# Nanobody variants against a TfoX family protein

The target is a TfoX family protein from Pseudomonadota, possibly a single domain of it. The site lies mostly on strands and loops, where aromatic and methionine side chains sit among many lysines.

Target sequence: MSNPLGARHLIQHSEVLIMQNEFYQDLFASFGDIKMRKMFGVAGIYCDGLFFAIIADNELWLKVDTETRAAFEAIGAEQFIFEMKKKSSSTPYYKAPEDIFDDEDNLHYWTQLALGAALRNKTSPKSKKRAR

Starting nanobody: QVQLVESGGGLVQPGGSLRLSCAASGFTFSGSAMTWVRQAPGKGPEWIAVITRRGSIDRTDSTKGRFTISRDNAKNTLYLQMTSLKPEDTALYYCAKNIDDYKYSLFEYRGPGTQVTVSS

Co-folded model of the target and the binder:
Amino acid sequence: MSNPLGARHLIQHSEVLIMQNEFYQDLFASFGDIKMRKMFGVAGIYCDGLFFAIIADNELWLKVDTETRAAFEAIGAEQFIFEMKKKSSSTPYYKAPEDIFDDEDNLHYWTQLALGAALRNKTSPKSKKRAR
Amino acid sequence: QVQLVESGGGLVQPGGSLRLSCAASGFTFSGSAMTWVRQAPGKGPEWIAVITRRGSIDRTDSTKGRFTISRDNAKNTLYLQMTSLKPEDTALYYCAKNIDDYKYSLFEYRGPGTQVTVSS
């Protein structure tokens, strides 16, 4: 039962990622122009140029900032930890509540929090930099 | 939109040198940390080096002393100077924009990559 071309399975793996990407594009389509991007070890999701979410280990993780962190912590959401070169870095991404997939009100609530965090991170550097 | 275009790869003998370039557009290059990653056939991607917006660097141990990351903010260009190349350096090399504002953050690579092949 050997496969002498095990490296060739990368093509099949890429096709699985494409199908997974279609699911998330459909999930978020009503929010804007959704783009999925390959990253190191994860996939990134953009809405109208705003990077607001990642897919890692087949889980959805949403962008968080200082204004929205409490909402995620209040439900005990797990924080995504990025590991590189034997170092662990906490990230501003928290696991999406599972009911986001079954409830349109929850989808809108949590996605708007993530988009707001992404927008504040991208479009208000002048306002934030004055506080430095 | 973010665009990253890698170049400078090629076929080289062991012990040789190459300088990879990455032309960046669609974002404020001077405000972003930047990363090189490579992927050898049949392997997962491997992080190589990062340079912050202020020029601080880190690099993987396997290429330390042989590969040097640098940037030219005036030309919106990222570089990887590679020396003492080995057959195990054969890979497709991608540049990437770091998503968050620190050295050990997530990064995105969007270009086609540039092939480096080290063979006698």

Numbering is sequential along each chain and follows no antibody scheme. All structures and outcomes here are computed predictions, untested by experiment. Each candidate adds one swap to the best design so far and is compared with it.

## 1. I99V

In the binder's CDR3, I99 rests against target M39 and F51. What does shortening it to valine do?

The swap is predicted to be neutral. The pose shifts and V99 keeps only F51, suggesting that its contact with M39 is dispensable.

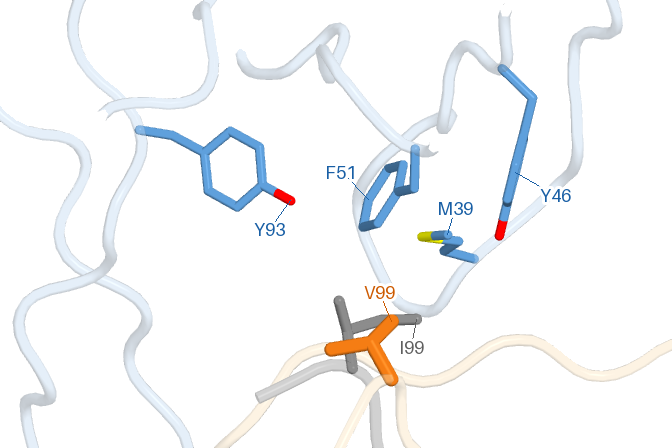
I99V, with the old side chain gray, the new one orange, and target M39, Y46, F51 and Y93 blue. Dashes in these pictures mark polar contacts in a single prediction; the text goes by what most predictions agree on, which may be fewer bonds.

## 2. Y104I

CDR3's Y104 lies against target K87, hydrogen-bonds to it, and makes a backbone hydrogen bond with target S89. Can isoleucine stand in?

This candidate is disfavored by the calculation. It cannot be placed reliably on the target, so a need for tyrosine's ring or hydroxyl is only an inference.

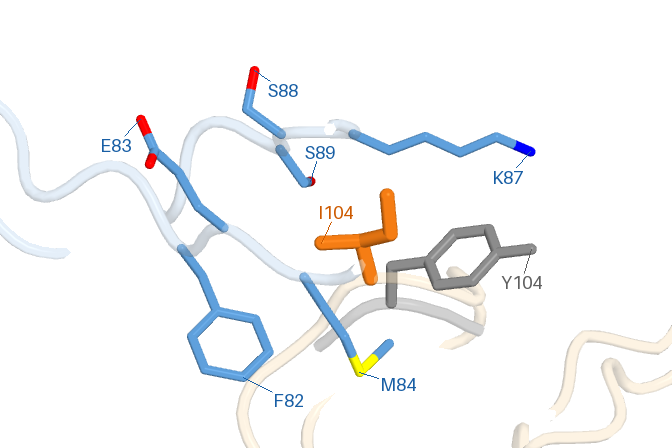
Y104I beside target F82, M84, K87 and S89.

## 3. Y102H

Y102, in CDR3, only grazes target S89 and P92. How does histidine fare?

It is predicted to be tolerated, without gain. H102 has no lasting contact, while binder F107 picks up target F82. Tyrosine apparently contributes little in this pose.

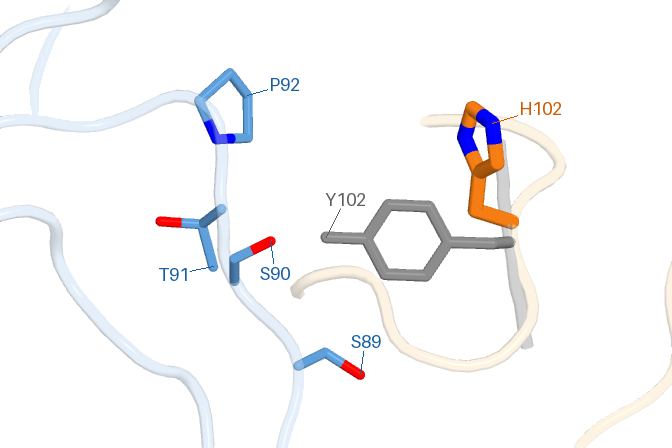
Y102H near target S89, S90, T91 and P92.

## 4. R59K

CDR2's R59 makes a backbone hydrogen bond with target K85. Does switching to lysine matter?

The two designs score about level. K59 keeps the charge but loses the bond, which therefore seems unimportant.

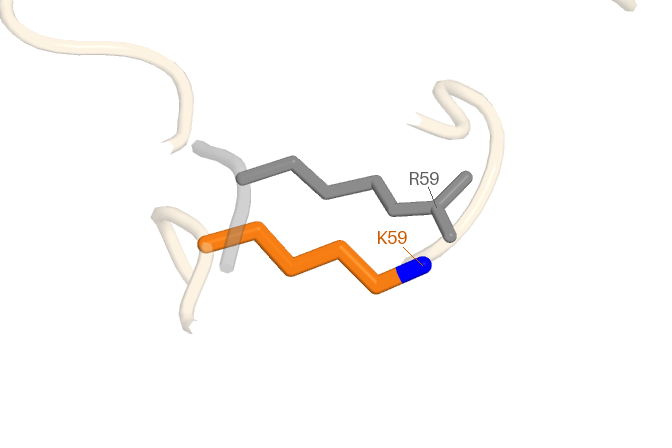
R59K, with no target residue near enough to draw.

## 5. S105G

S105 of CDR3 brushes target F82. What follows from removing its side chain?

The calculation favors the swap, and it is carried forward. G105 still only brushes F82, but the pose shifts: binder framework residues V37 and P45 meet target M84, and P45 forms a backbone hydrogen bond with target K85, although binder W47 stops packing against that lysine. Glycine's flexibility may let the framework settle differently.

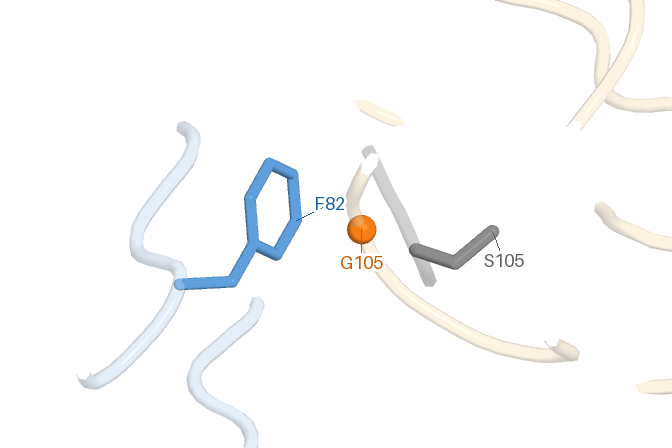
S105G next to target F82.

## 6. R53S

CDR2's R53 leans on target K126 and hydrogen-bonds to its backbone. How does a small serine compare?

Serine is expected to help, and it is kept. S53 makes no steady contact. Elsewhere, binder K103 gains a backbone hydrogen bond with target K87 and binder F107 reaches target M39, while the P45 backbone bond disappears. Removing a positive charge beside a lysine-rich stretch plausibly outweighs the lost contacts.

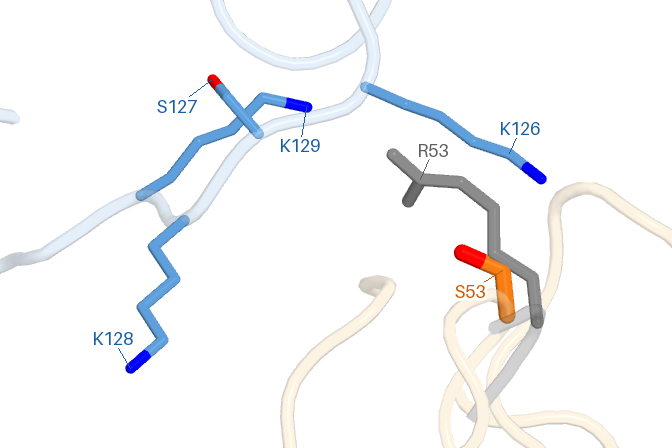
R53S beside target K126, S127, K128 and K129.

## 7. E108Y

CDR3's E108 hydrogen-bonds to target Y46 and has a backbone hydrogen bond with target R37. What happens with tyrosine there?

The candidate scores far below the best design so far, and no dependable pose emerges. A bulky, uncharged ring probably cannot reproduce the carboxylate's interaction with Y46.

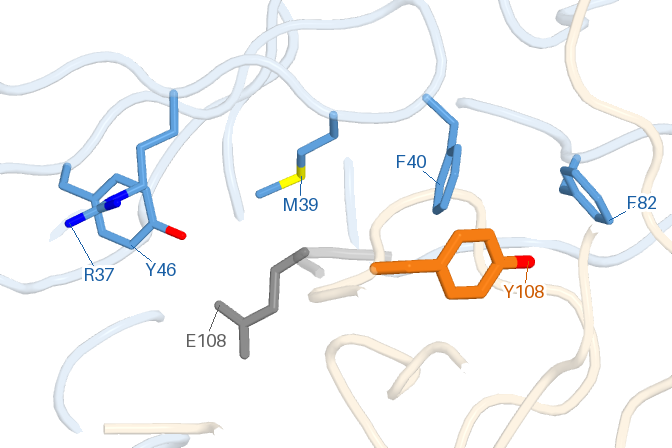
E108Y among target R37, M39, F40 and Y46.

## 8. Y102F

Binder Y102 now lies against target K129 and hydrogen-bonds to the backbone of K129 and R130. What does deleting its hydroxyl do?

The predicted effect is neutral. F102 merely skims target N121, so tyrosine's hydrogen bonds appear to add little.

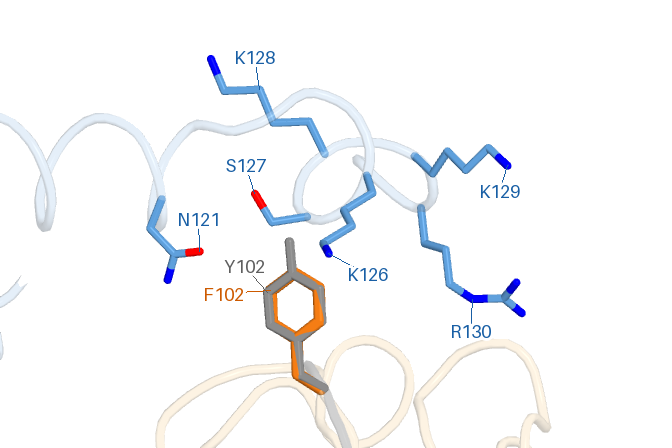
Y102F near target N121, K126, K129 and R130.

## 9. Y102R

What if arginine replaces the same tyrosine, with its links to target K129 and R130?

This swap is predicted to be highly damaging. R102 hardly reaches target S90, and the pose shifts. Some packing appears elsewhere, but binder V37 and P45 leave target M84, and binder E46 leaves target K86. Repulsion from the target's basic tail is a likely cause.

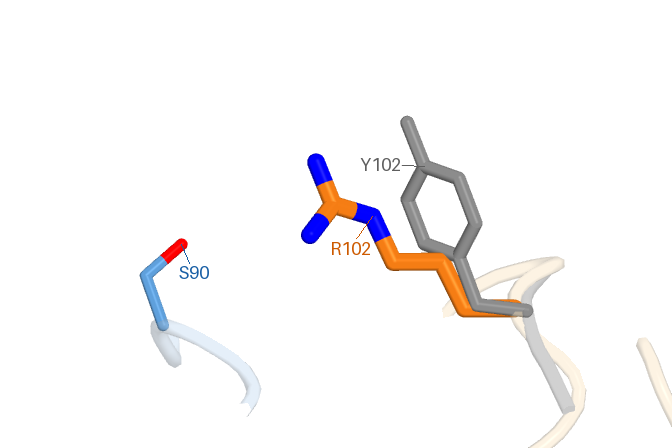
Y102R near target S90, with the old binder superimposed on the new pose.

## 10. Y102D

How does aspartate do in place of binder Y102, beside target K129 and R130?

It is expected to hurt. D102 forms a salt bridge with target R132, and binder D58 forms one with target K85. However, binder E46 loses target K85 and K86, and binder W47 trades its backbone bond with K85 for packing. The short acid may find its partner at the framework's expense.

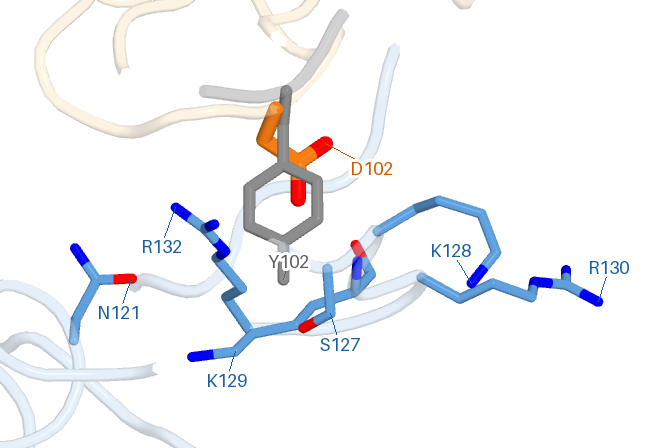
Y102D with target K128, K129, R130 and R132.

## 11. Y102E

And what if glutamate replaces binder Y102 next to target K129 and R130?

Glutamate is predicted to be beneficial and joins the kept swaps. E102 forms a salt bridge with target K126, while binder F107 lets go of target M39. Given aspartate's result, charge alone is not the explanation; the extra methylene probably allows pairing without disturbing the framework.

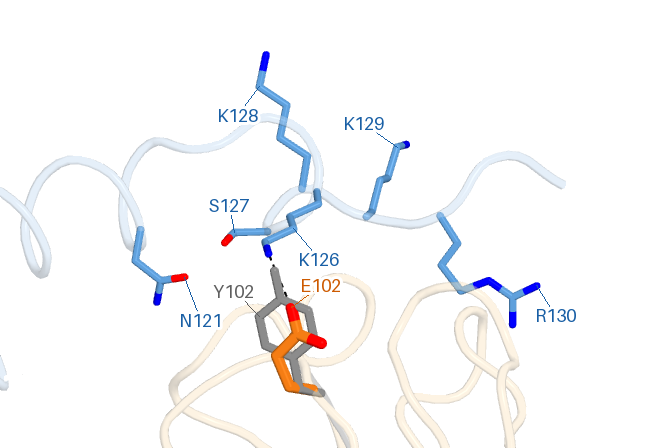
Y102E with target N121, K126, K129 and R130.

## 12. G31E

G31, in CDR1, has no stable contact with the target. Does a glutamate here change anything?

The calculation shows no real preference. E31 also finds no steady partner, suggesting that mere proximity to the basic tail is not enough.

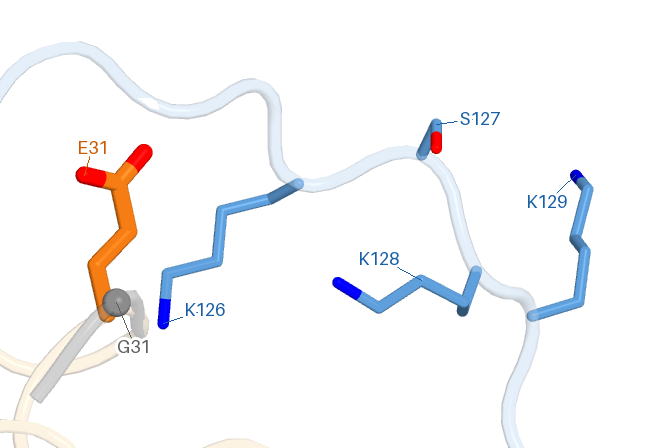
G31E near target K126, S127, K128 and K129.

## 13. E108Q

Binder E108 still hydrogen-bonds to target Y46. How does its uncharged counterpart, glutamine, compare?

It is strongly disfavored. Q108 touches Y46 without the hydrogen bond, and the pose shifts. Despite new packing elsewhere, the backbone bonds from binder W47 and K103 to target K85 and K87 are lost. Together with the tyrosine result, this points to a need for the carboxylate.

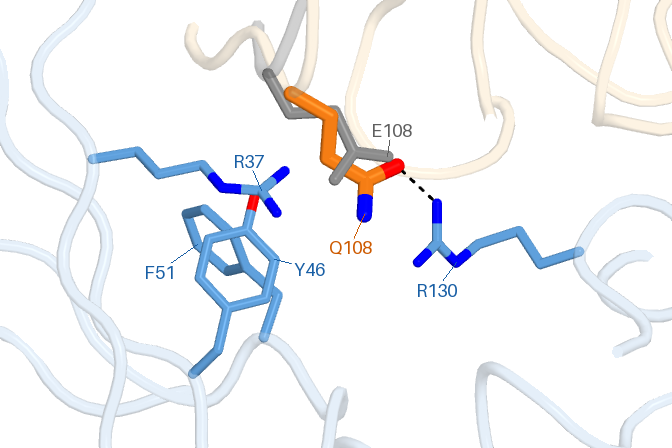
E108Q among target R37, Y46, F51 and R130.

## 14. F107Q

CDR3's F107 nestles against target F40 and F82. What is the effect of glutamine?

The swap is predicted to be severely deleterious. Q107 retains only F40, the same two backbone bonds are lost, and binder E46 leaves target K86. A polar amide seems a poor match for two aromatic rings.

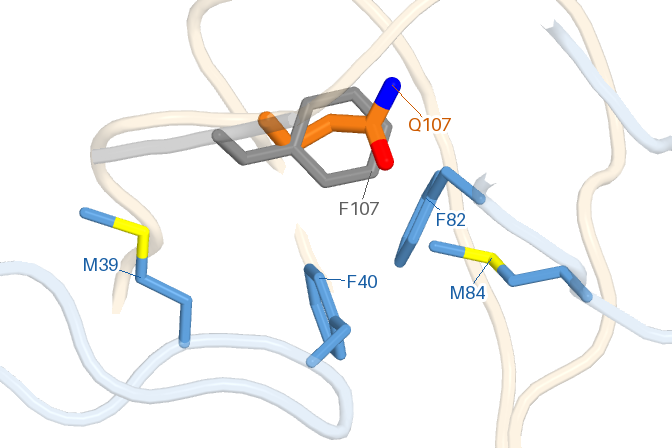
F107Q facing target M39, F40, F82 and M84.

## 15. F107P

Can nonpolar proline take over from binder F107 against target F40 and F82?

Proline scores far below phenylalanine. P107 touches both rings, but binder K103 loses its bond to target K87, and binder Y104 moves from target T91 and P92 to K87. A large ring on an unconstrained backbone may be needed to hold CDR3 in place.

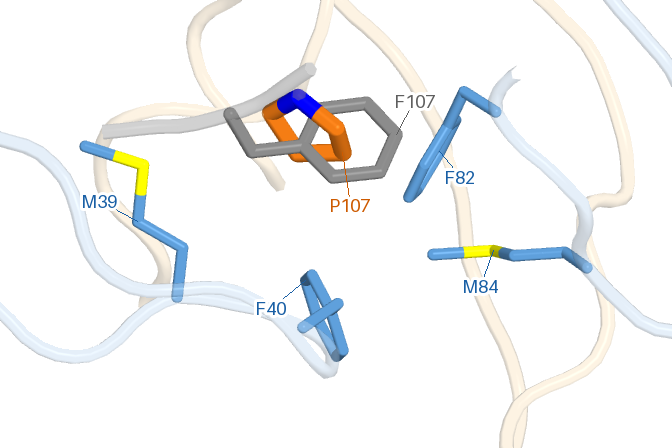
F107P facing target M39, F40, F82 and M84.

## 16. S30E

CDR1's S30 makes no persistent contact with the target. What does glutamate bring?

It is expected neither to help nor to hurt. E30 stays unpaired too, which probably explains the lack of effect.

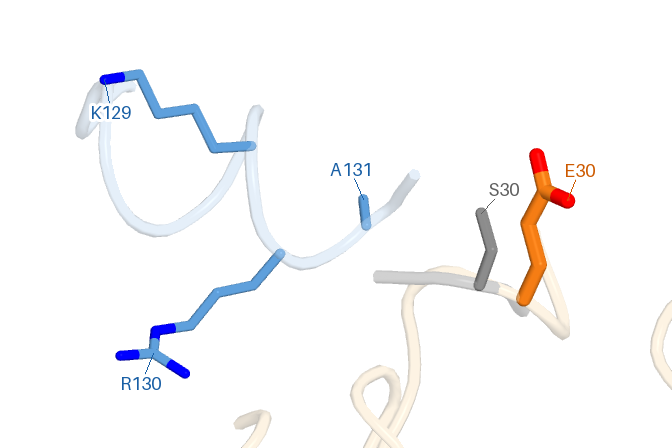
S30E near target K129, R130 and A131.

## 17. Y104A

Binder Y104 now sits on target T91 and P92. What does trimming it to alanine do?

The swap is predicted to be damaging. A104 scarcely meets target S89, and binder K103 loses its bond to target K87, although binder P45 and F107 gain contacts. Since isoleucine is also disfavored, the broad ring likely matters.

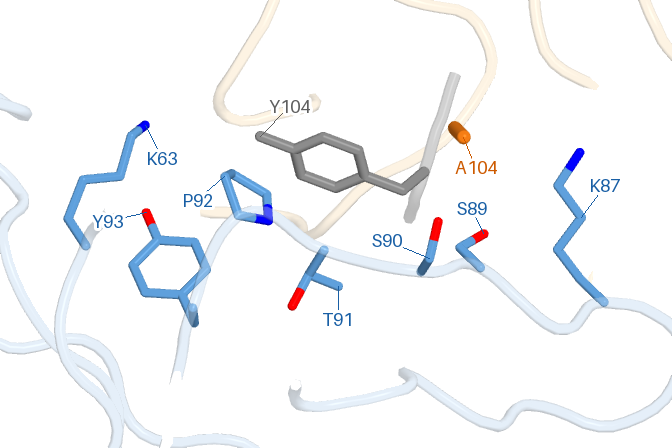
Y104A beside target K87, S89, T91 and P92.

## What this target wants from a binder

The best design overall carries R53S/Y102E/S105G. It scores far above the start, and its interface is predicted with confidence.

Final sequence: QVQLVESGGGLVQPGGSLRLSCAASGFTFSGSAMTWVRQAPGKGPEWIAVITSRGSIDRTDSTKGRFTISRDNAKNTLYLQMTSLKPEDTALYYCAKNIDDEKYGLFEYRGPGTQVTVSS

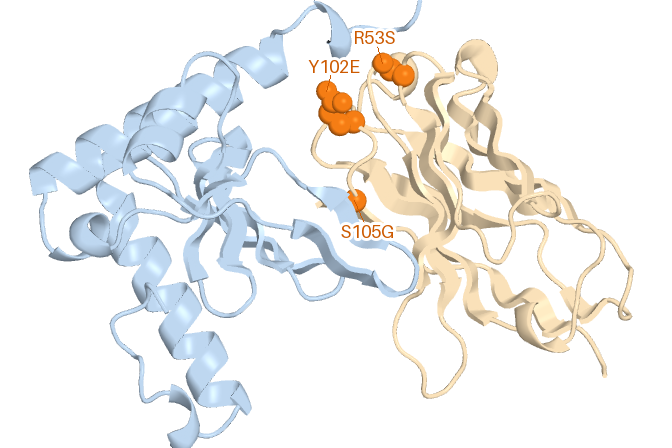
The whole final complex, with the target pale blue, the binder pale orange, and side chains that differ from the start as orange spheres.

The predictions favor a hydrophobic core built on CDR3. Binder F107 meets target F40 and F82, and binder Y104 covers target T91 and P92; both positions do best with their aromatic rings. Binder L106 contacts target V42, I54, F82 and Y93, while framework V37, P45 and W47 cover the patch at target F40 and M84, though no swap tests these positions.

Around that core, the calculation prefers precisely placed glutamates: binder E108 at target Y46 and binder E102 at target K126. The untested binder D100 adds a salt bridge with target K63. Glycine is favored over serine at binder position 105, and serine over arginine at 53.

The predictions argue against arginine near the target's basic tail, the shorter aspartate at binder position 102, and giving up the carboxylate at 108 or the rings at 104 and 107. Acids without a partner, as at binder positions 30 and 31, bring no expected gain.